A minibinder for a bacterial PIN family toxin

A methionine on a helix, within reach of both helices of the binder, marked the site studied on the target, a putative PIN family toxin component of a bacterial toxin-antitoxin system. All structures and changes in binding came from computation, and none was measured.

Target sequence: MRVVLDTNVIISALNFPGNERMVLELALRGRFELVLSWFILGEVAGVLTRKFGWDEERTNQAIGILENAATVIEPPRLEEEVIEGGHPDNRVLECAVVAKADYLVTGDRRHLLPIGEHEGVSVLNAPRFLSALHERS

Starting 64-residue binder: QFFGNLSPEEIQSFRQGLKDLKEWYEAKMEEIKENGGDNEEQKEELREYYRESSKFYELILSSA

This is the structural model for those sequences.
């Protein structure tokens, strides 16, 4: 089972207790295959330092743990060049589709969650993802 | 089956997570109350986050 976590899910998991942290803990323990991109990792690093006051050493350590636990996909340079008018949400959805992920976990009610499902990827929030895992028994 | 085979370490981690969640919720709710002003939307968002998160911690732990 392959799962992509949106940037803000990872940020919430690293800074607060709750469902997002539970999801990340399961990923780090190898209970499912975590898939990330360098775009997602770069966004995580930026938000941790700029918004949460994490120093560089702490941030690099967290990024290293995520990179080591995840399958990291390198987006083609063409995707970055297309981004001039693009949204970060497009990068996250592309990661999930390219990886052939079963799930994309996100809190984005505006753009990602309304999709529901796209090209075999189920788009849902952390509580619904945990419920789906529970029901797979 | 996904949650039916939790290791003792995973169970302890989730127990600690529920404890941390409760302590964080109580501290955060107190902070919101102390800030004053019209904060009912913030309180309700926090209550819903806690309710949803604690529900799944408890569900998983009851399966262990």
């Amino acid at each position: 089972m392959r799962v992509v976590l949106d940037t803000n899910v990872i940020i919430s998991a690293l800074n607060f207790p709750g469902n997002e942290r539970m999801v990340l803990e399961l990923a780090l323990r190898g209970r499912f295959e975590l898939v990330l991109s360098w775009f997602i990792l770069g966004e995580v690093a930026g938000v941790l330092t700029r918004k949460f006051g994490w120093d560089e050493e702490r941030t690099n350590q967290a990024i290293g743990i995520l990179e080591n636990a995840a399958t990291v996909i390198e987006p083609p340079r063409l995707e970055e060049e297309v981004i001039e008018g693009g949204h970060p949400d497009n990068r996250v959805l592309e990661c999930a589709v390219v990886a052939k992920a079963d799930y994309l976990v996100t809190g984005d009610r505006r753009h990602l969650l309304p999709i529901g499902e796209h090209e075999g990827v189920s788009v849902l929030n952390a509580p619904r993802f945990l419920s789906a895992l529970h029901e797979r028994s | 089956q996904f949650f039916g085979n939790l290791s003792p370490e995973e169970i302890q981690s989730f127990r600690q997570g529920l404890k941390d969640l409760k302590e964080w919720y109580e501290a955060k709710m107190e902070e919101i109350k102390e800030n004053g002003g019209d904060n009912e939307e913030q309180k309700e968002e926090l209550r819903e986050y806690y309710r949803e998160s604690s529900k799944f911690y408890e569900l998983i732990l009851s399966s262990a």

The binder's opening loop lay against target Leu26, Arg31, Leu133 and His134. Its first helix ran from target Arg29 past Met22 to Phe16 and Pro17, and its second reached from target Pro17 to His134. Every swap was made in the binder, and each mutant was built on and compared with the running best, initially the starting design.

The first mutant combined p.Glu10Asp and p.Leu21Ala in the first helix. Glu10 had touched target Arg29 and formed a salt bridge with Arg31, while Leu21 had rested on target Pro17. Predicted affinity decreased. No reliable placement emerged, though both shorter side chains might have fallen short of their partners.

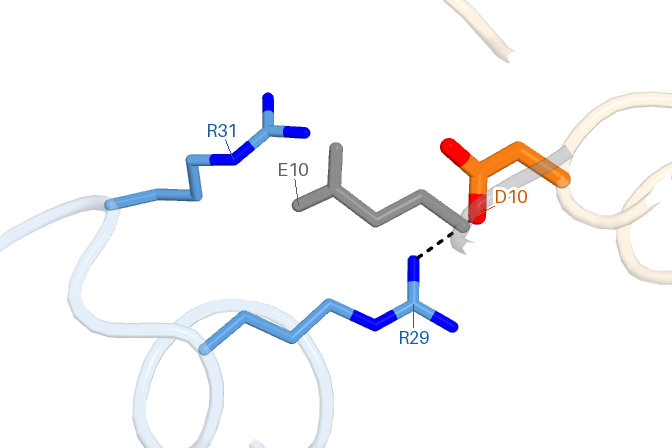
The p.Glu10Asp swap beside target Arg29 and Arg31, with the old side chain gray, the new one orange and target residues blue. The close-ups each come from a single predicted structure, whose polar contacts are dashed; the discussion ignores those that don't recur across predictions.

In the second helix, p.Ile60Lys replaced a side chain that lay against target Met22. The swap was predicted to be damaging. The complex could not be modelled with confidence, but a charged lysine plausibly suited the nonpolar methionine poorly.

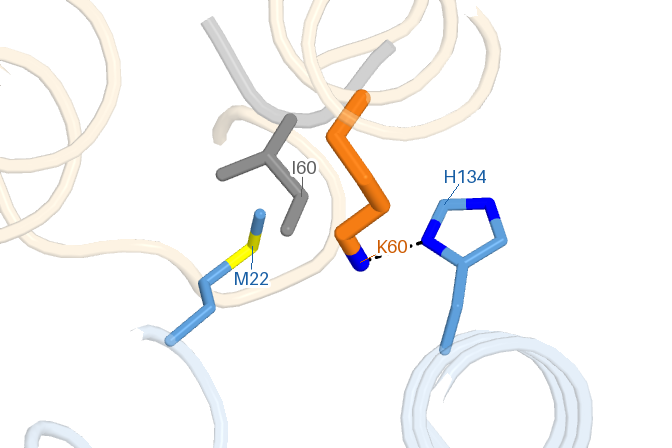
The p.Ile60Lys swap near target Met22 and His134.

The pair p.Glu10Trp and p.Leu59Gln changed the glutamate bridging to target Arg31 and a second-helix leucine touching target His134. Predicted affinity fell, and the binder's position was uncertain. Loss of either the charge pair or the nonpolar contact could have been responsible.

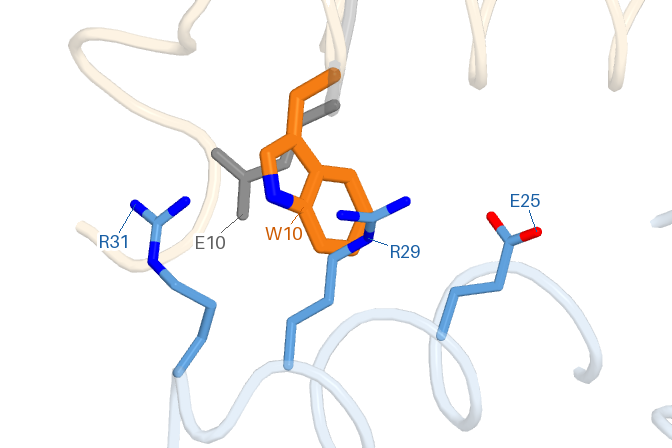
The p.Glu10Trp swap, overlaid on the earlier design's pose, with target Glu25, Arg29 and Arg31.

Next, p.Leu21Ala and p.Leu59Tyr altered the leucines resting on target Pro17 and His134, respectively. Together they were predicted to be damaging. With no dependable arrangement to inspect, the effects of shrinking one side chain and enlarging the other remained unresolved.

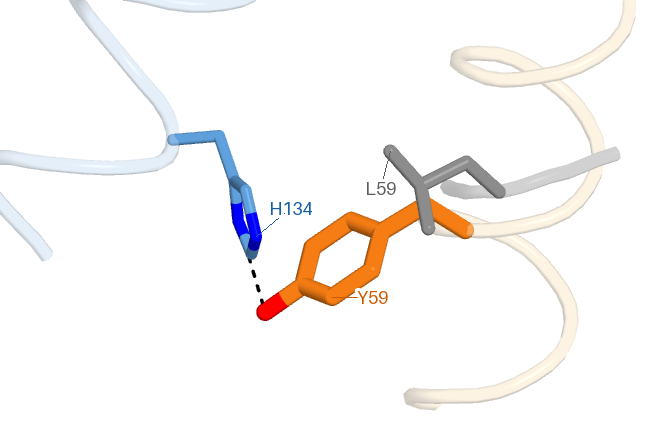
The p.Leu59Tyr swap beside target His134.

In the opening loop, p.Leu6Ile reshaped a residue that only grazed target Arg31. It was predicted to be tolerated, without a gain, and was not kept. Isoleucine made equally faint contact, suggesting a peripheral position.

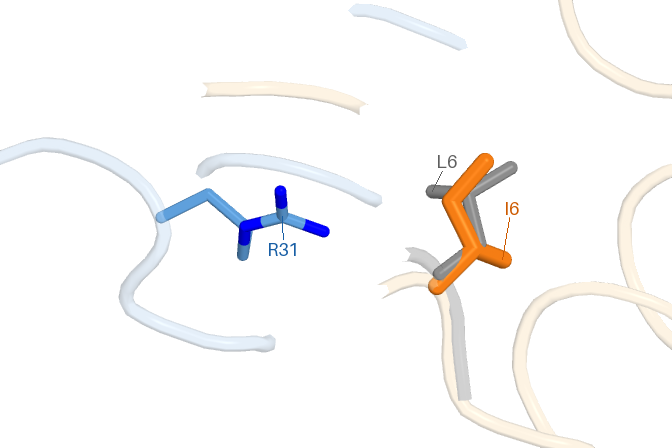
The p.Leu6Ile swap near target Arg31.

The swaps p.Phe56Asn and p.Leu59Met came together in the second helix, where Phe56 had covered target Pro127, Leu130 and Ser131, and Leu59 had met target His134. Predicted affinity increased greatly, and this mutant became the running best. Asn56 hydrogen-bonded to target Asn19 and touched Met22 and Leu130, while Met59 stretched across target Leu130, Ser131 and His134. Among other shifts, binder Ser63 gained a hydrogen bond to target His134, binder Asn5 took over Phe2's backbone bond to target Arg31, and binder Ile60 lost touch with target Met22. A compact polar residue may have satisfied Asn19 while the flexible methionine covered surface vacated by the ring, although neither swap was tested alone.

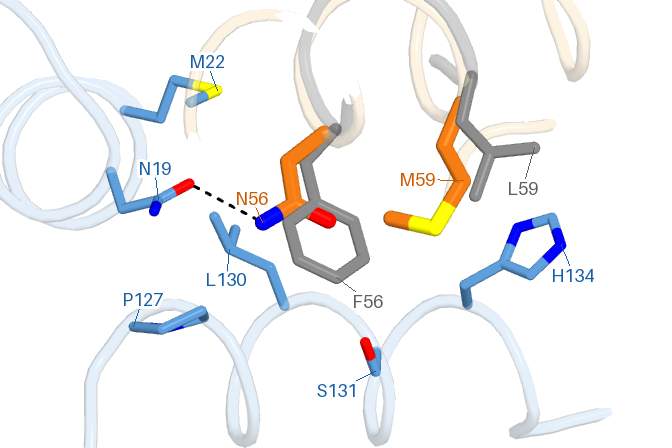
The p.Phe56Asn and p.Leu59Met swaps among target Asn19, Met22, Pro127, Leu130, Ser131 and His134.

One helical turn before binder Asn56, p.Glu52Ser shortened a residue that had leaned on target Pro127. The swap was predicted to be advantageous and was carried into the running best. Ser52 hydrogen-bonded to target Asn19, as did binder Ser53, and binder Tyr49 bonded to target Glu20 and the Asn19 backbone. The small hydroxyl side chain probably let this polar network settle into place.

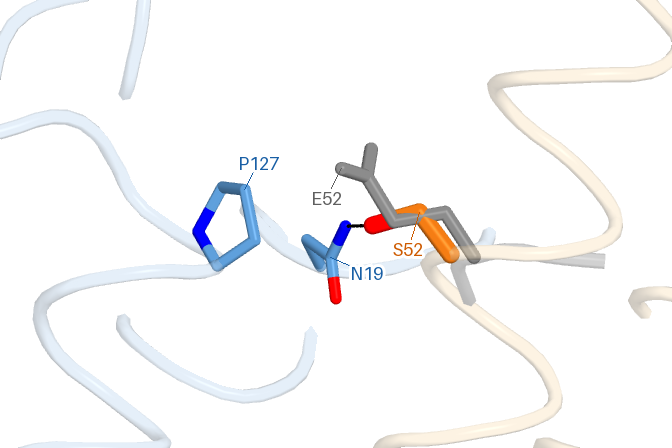
The p.Glu52Ser swap with target Asn19 and Pro127.

With p.Asn56Ser, serine replaced the asparagine that bonded to target Asn19 and touched Met22 and Leu130. Predicted affinity was essentially unchanged, so Asn56 stayed. Serine kept the Asn19 bond and the Met22 contact, although binder Tyr49 and Ser53 lost their recently gained bonds. Either small polar residue apparently sufficed.

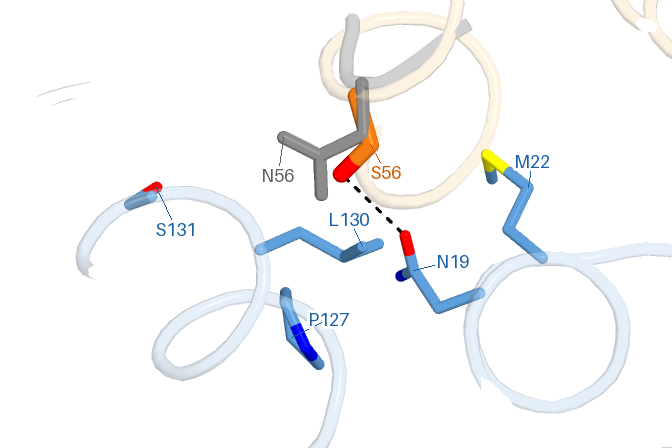
The p.Asn56Ser swap near target Asn19, Met22 and Leu130.

Another mutant joined p.Leu21Ala, at the contact with target Pro17, to p.Tyr57Leu, at a second-helix contact with target Met22. Predicted affinity decreased sharply. Ala21 scarcely reached Pro17, and although Leu57 still met Met22, binder Asn56 no longer did. Thinner nonpolar packing was a likely cause, with each swap's share unknown.

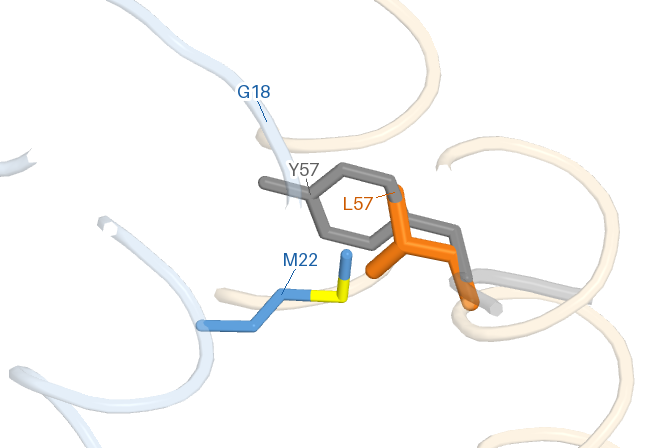
The p.Tyr57Leu swap beside target Gly18 and Met22.

The swap p.Ser52Gln lengthened the residue hydrogen-bonded to target Asn19. It was predicted to be damaging. Gln52 only brushed target Asn19 and Pro127, and binder Tyr49 lost its bond to the Asn19 backbone. Like the original glutamate, glutamine seemed too long, which pointed to size more than charge.

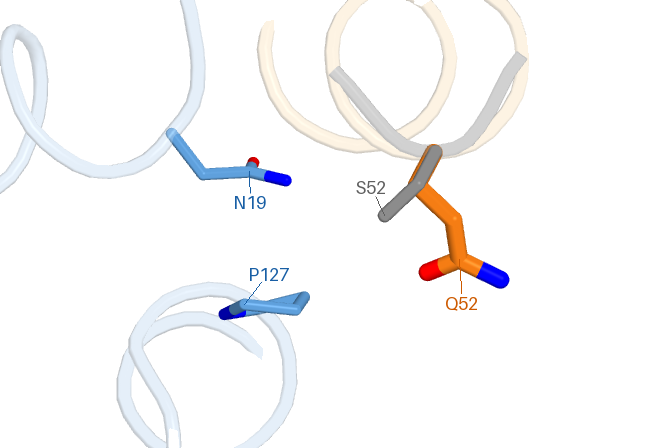
The p.Ser52Gln swap with target Asn19 and Pro127.

Back in the loop, p.Phe3Tyr added a hydroxyl to the ring lying against target Leu26, Leu133 and His134. Predicted affinity held steady, and Phe3 was retained. Tyrosine bonded to the backbone of target Leu130 but left Leu26, perhaps an even exchange.

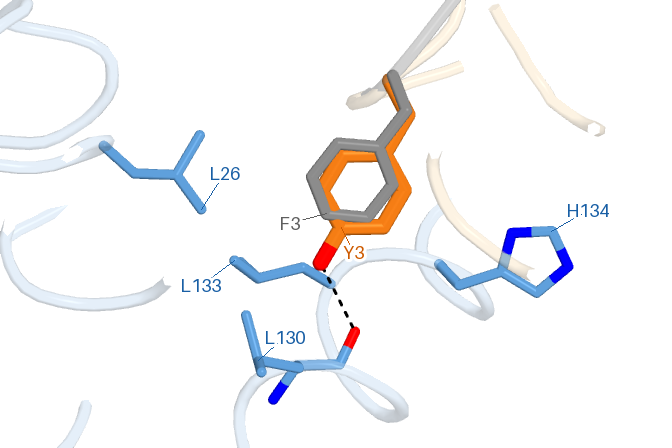
The p.Phe3Tyr swap among target Leu26, Leu130, Leu133 and His134.

At the binder's tip, p.Gln1Ser replaced a residue in marginal contact with target His134 and Arg136. The swap was predicted to be tolerated but was not adopted. Serine found no lasting partner, suggesting that glutamine had contributed little.

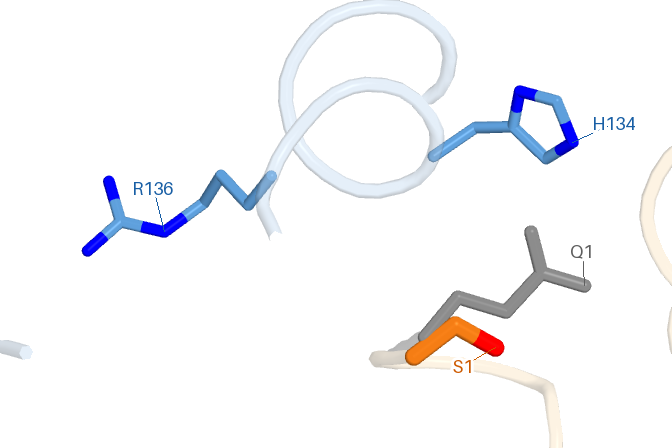
The p.Gln1Ser swap near target His134 and Arg136.

Two tryptophans entered the loop through p.Gln1Trp and p.Asn5Trp. Gln1 had skimmed target His134 and Arg136, and Asn5 had bonded through its backbone to target Arg31. A large decrease in predicted affinity followed. Trp1 touched target Ser137 and Trp5 kept the backbone bond, so the contacts did not explain the loss.

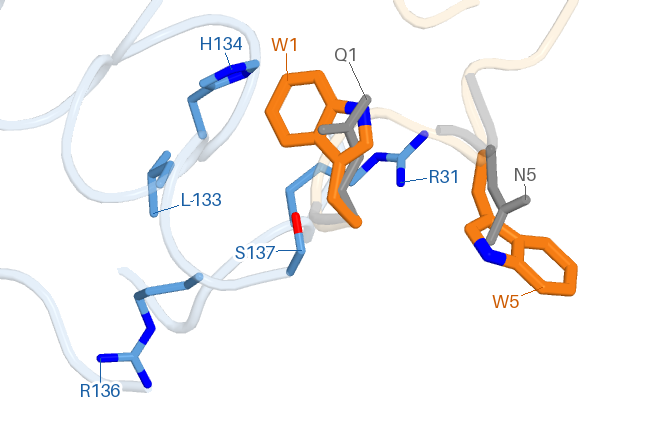
The p.Gln1Trp and p.Asn5Trp swaps with target Arg31, His134, Arg136 and Ser137.

In the first helix, p.Leu21Tyr and p.Trp24Glu changed two residues resting on target Pro17, with Trp24 also covering target Phe16. The pair was predicted to be severely damaging. No trustworthy complex resulted. Crowding by tyrosine, a charge facing these nonpolar rings, or both might have accounted for this.

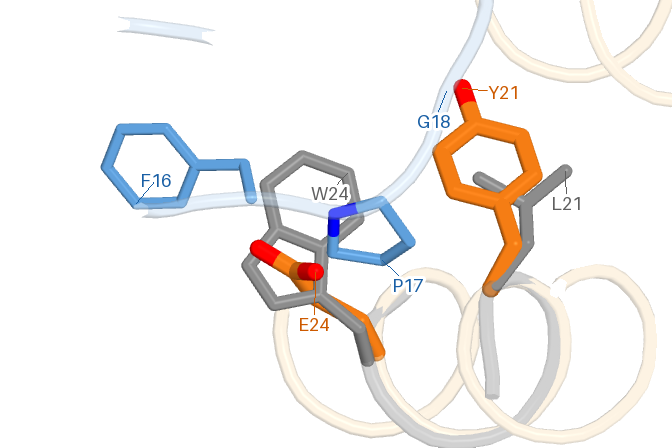
The p.Leu21Tyr and p.Trp24Glu swaps beside target Phe16, Pro17 and Gly18.

The next mutant carried p.Ser53Tyr and p.Ile60Val. In the running best, Ser53 touched target Gly18 and bonded to Asn19, and Ile60 again lay against target Met22. Predicted affinity dropped steeply. Val60 kept its contact and Tyr53 spread over target Gly18, Asn19, Glu20 and Pro127, but binder Trp24 left target Phe16 and binder Tyr49 lost its bond to the target Pro17 backbone. The ring may have displaced its neighbours, though a cost from valine could not be excluded.

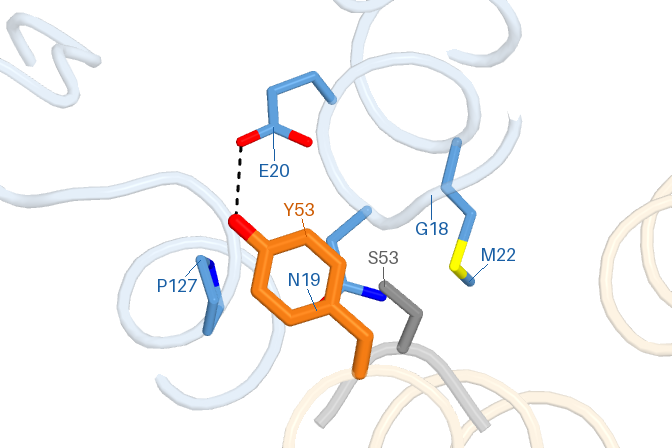
The p.Ser53Tyr swap among target Gly18, Asn19, Glu20, Met22 and Pro127.

The swap p.Leu6Ser put a polar residue where leucine had lightly brushed target Arg31. Predicted affinity stayed about level, and the running best stood. Serine also grazed Arg31, whose hydrogen bond passed from the backbone of binder Asn5 to that of Phe2. The side chain at position 6 again seemed unimportant.

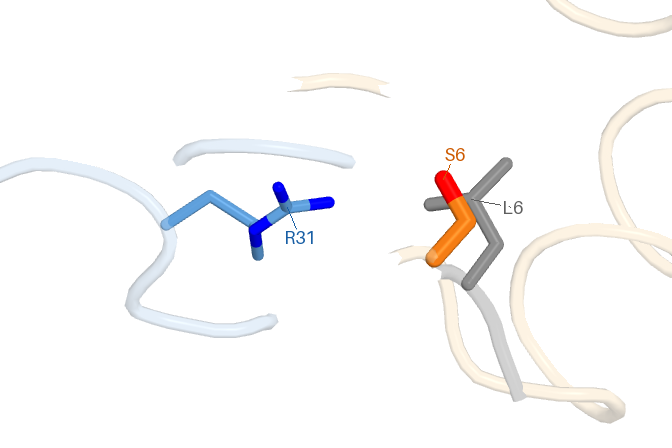
The p.Leu6Ser swap near target Arg31.

Then p.Phe3Tyr was paired with p.Phe14Asp. Phe3 had met target Leu26, Leu133 and His134, while Phe14, in the first helix, had covered target Met22, Glu25 and Leu26. This mutant was predicted to be highly damaging. Tyr3 again bonded to the target Leu130 backbone. Asp14 formed a salt bridge with target Arg29 but gave up the ring's packing and sat near the like-charged target Glu25, which lost its bond to binder Ser13. Since p.Phe3Tyr alone had been neutral, aspartate was the probable cause.

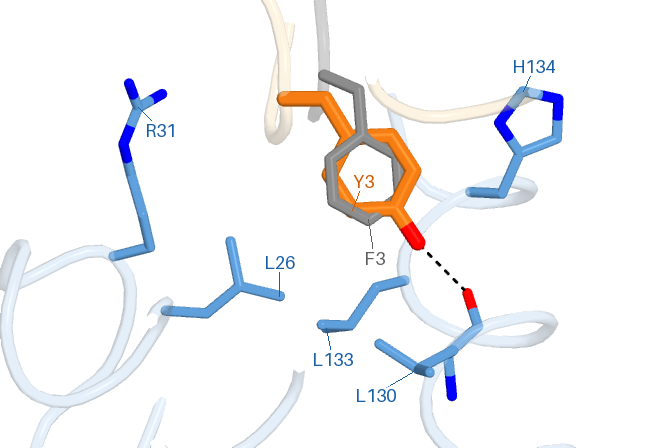
The p.Phe3Tyr swap with target Leu26, Arg31, Leu130, Leu133 and His134.

A charge reversal, p.Arg51Glu, altered a second-helix residue with no persistent target contact. It was predicted to be tolerated, with no advantage, and was not kept. Glutamate also lacked a partner, presumably because the position lay outside the interface.

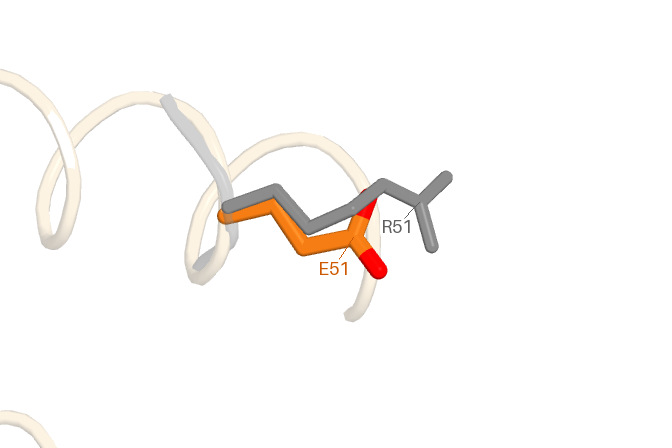
The p.Arg51Glu swap, with no target residue close enough to draw.

The swap p.Asn56Tyr placed a ring where asparagine had bonded to target Asn19 and touched Met22 and Leu130. Predicted affinity decreased greatly. Tyrosine touched all three, reached target Pro127 and bonded to Ser131, but made no hydrogen bond to Asn19, and binder Tyr49 and Ser53 each lost one there. Serine at this position had cost those neighbours the same bonds without penalty, so bulk or the missing direct bond was the likelier cause.

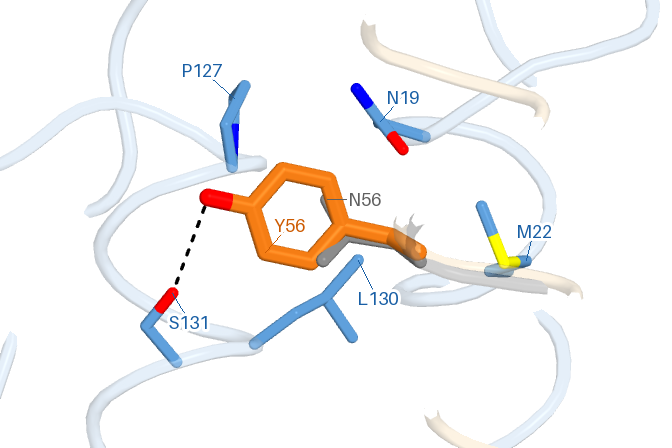
The p.Asn56Tyr swap among target Asn19, Met22, Pro127, Leu130 and Ser131.

The best design overall carried p.Glu52Ser, p.Phe56Asn and p.Leu59Met, and its predicted affinity was far above that of the start.

Final binder: QFFGNLSPEEIQSFRQGLKDLKEWYEAKMEEIKENGGDNEEQKEELREYYRSSSKNYEMILSSA

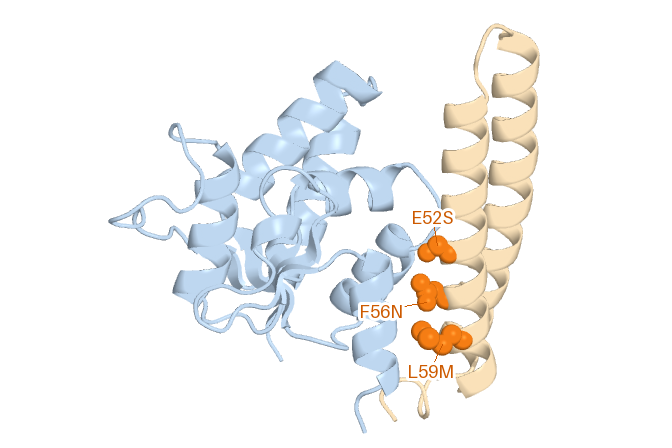
The whole final complex, with the target pale blue, the binder pale orange and side chains that differ from the start as orange spheres.

The predictions favored small polar side chains around target Asn19: serine at binder positions 52 and 53 and asparagine or serine at 56, alongside binder Tyr49. Nonpolar contacts flanked this network in the best design. Binder Leu21 and Trp24 covered the target's Phe16 and Pro17 loop, binder Phe14, Tyr57 and Ile60 surrounded target Met22, binder Phe2 and Phe3 met target Leu26 and Leu133, and binder Met59 spanned target Leu130 and His134. Binder Glu10 supplied a salt bridge to target Arg31. Support for positions 10, 21, 24, 53, 57 and 59 came only from paired swaps, and positions 2 and 49 were never varied.

The predictions disfavored long or aromatic side chains facing target Asn19, even when they touched more of the target, as well as charges at binder positions 14 and 60 and paired tryptophans in the opening loop. The swaps tried at binder positions 6 and 51 made little predicted difference.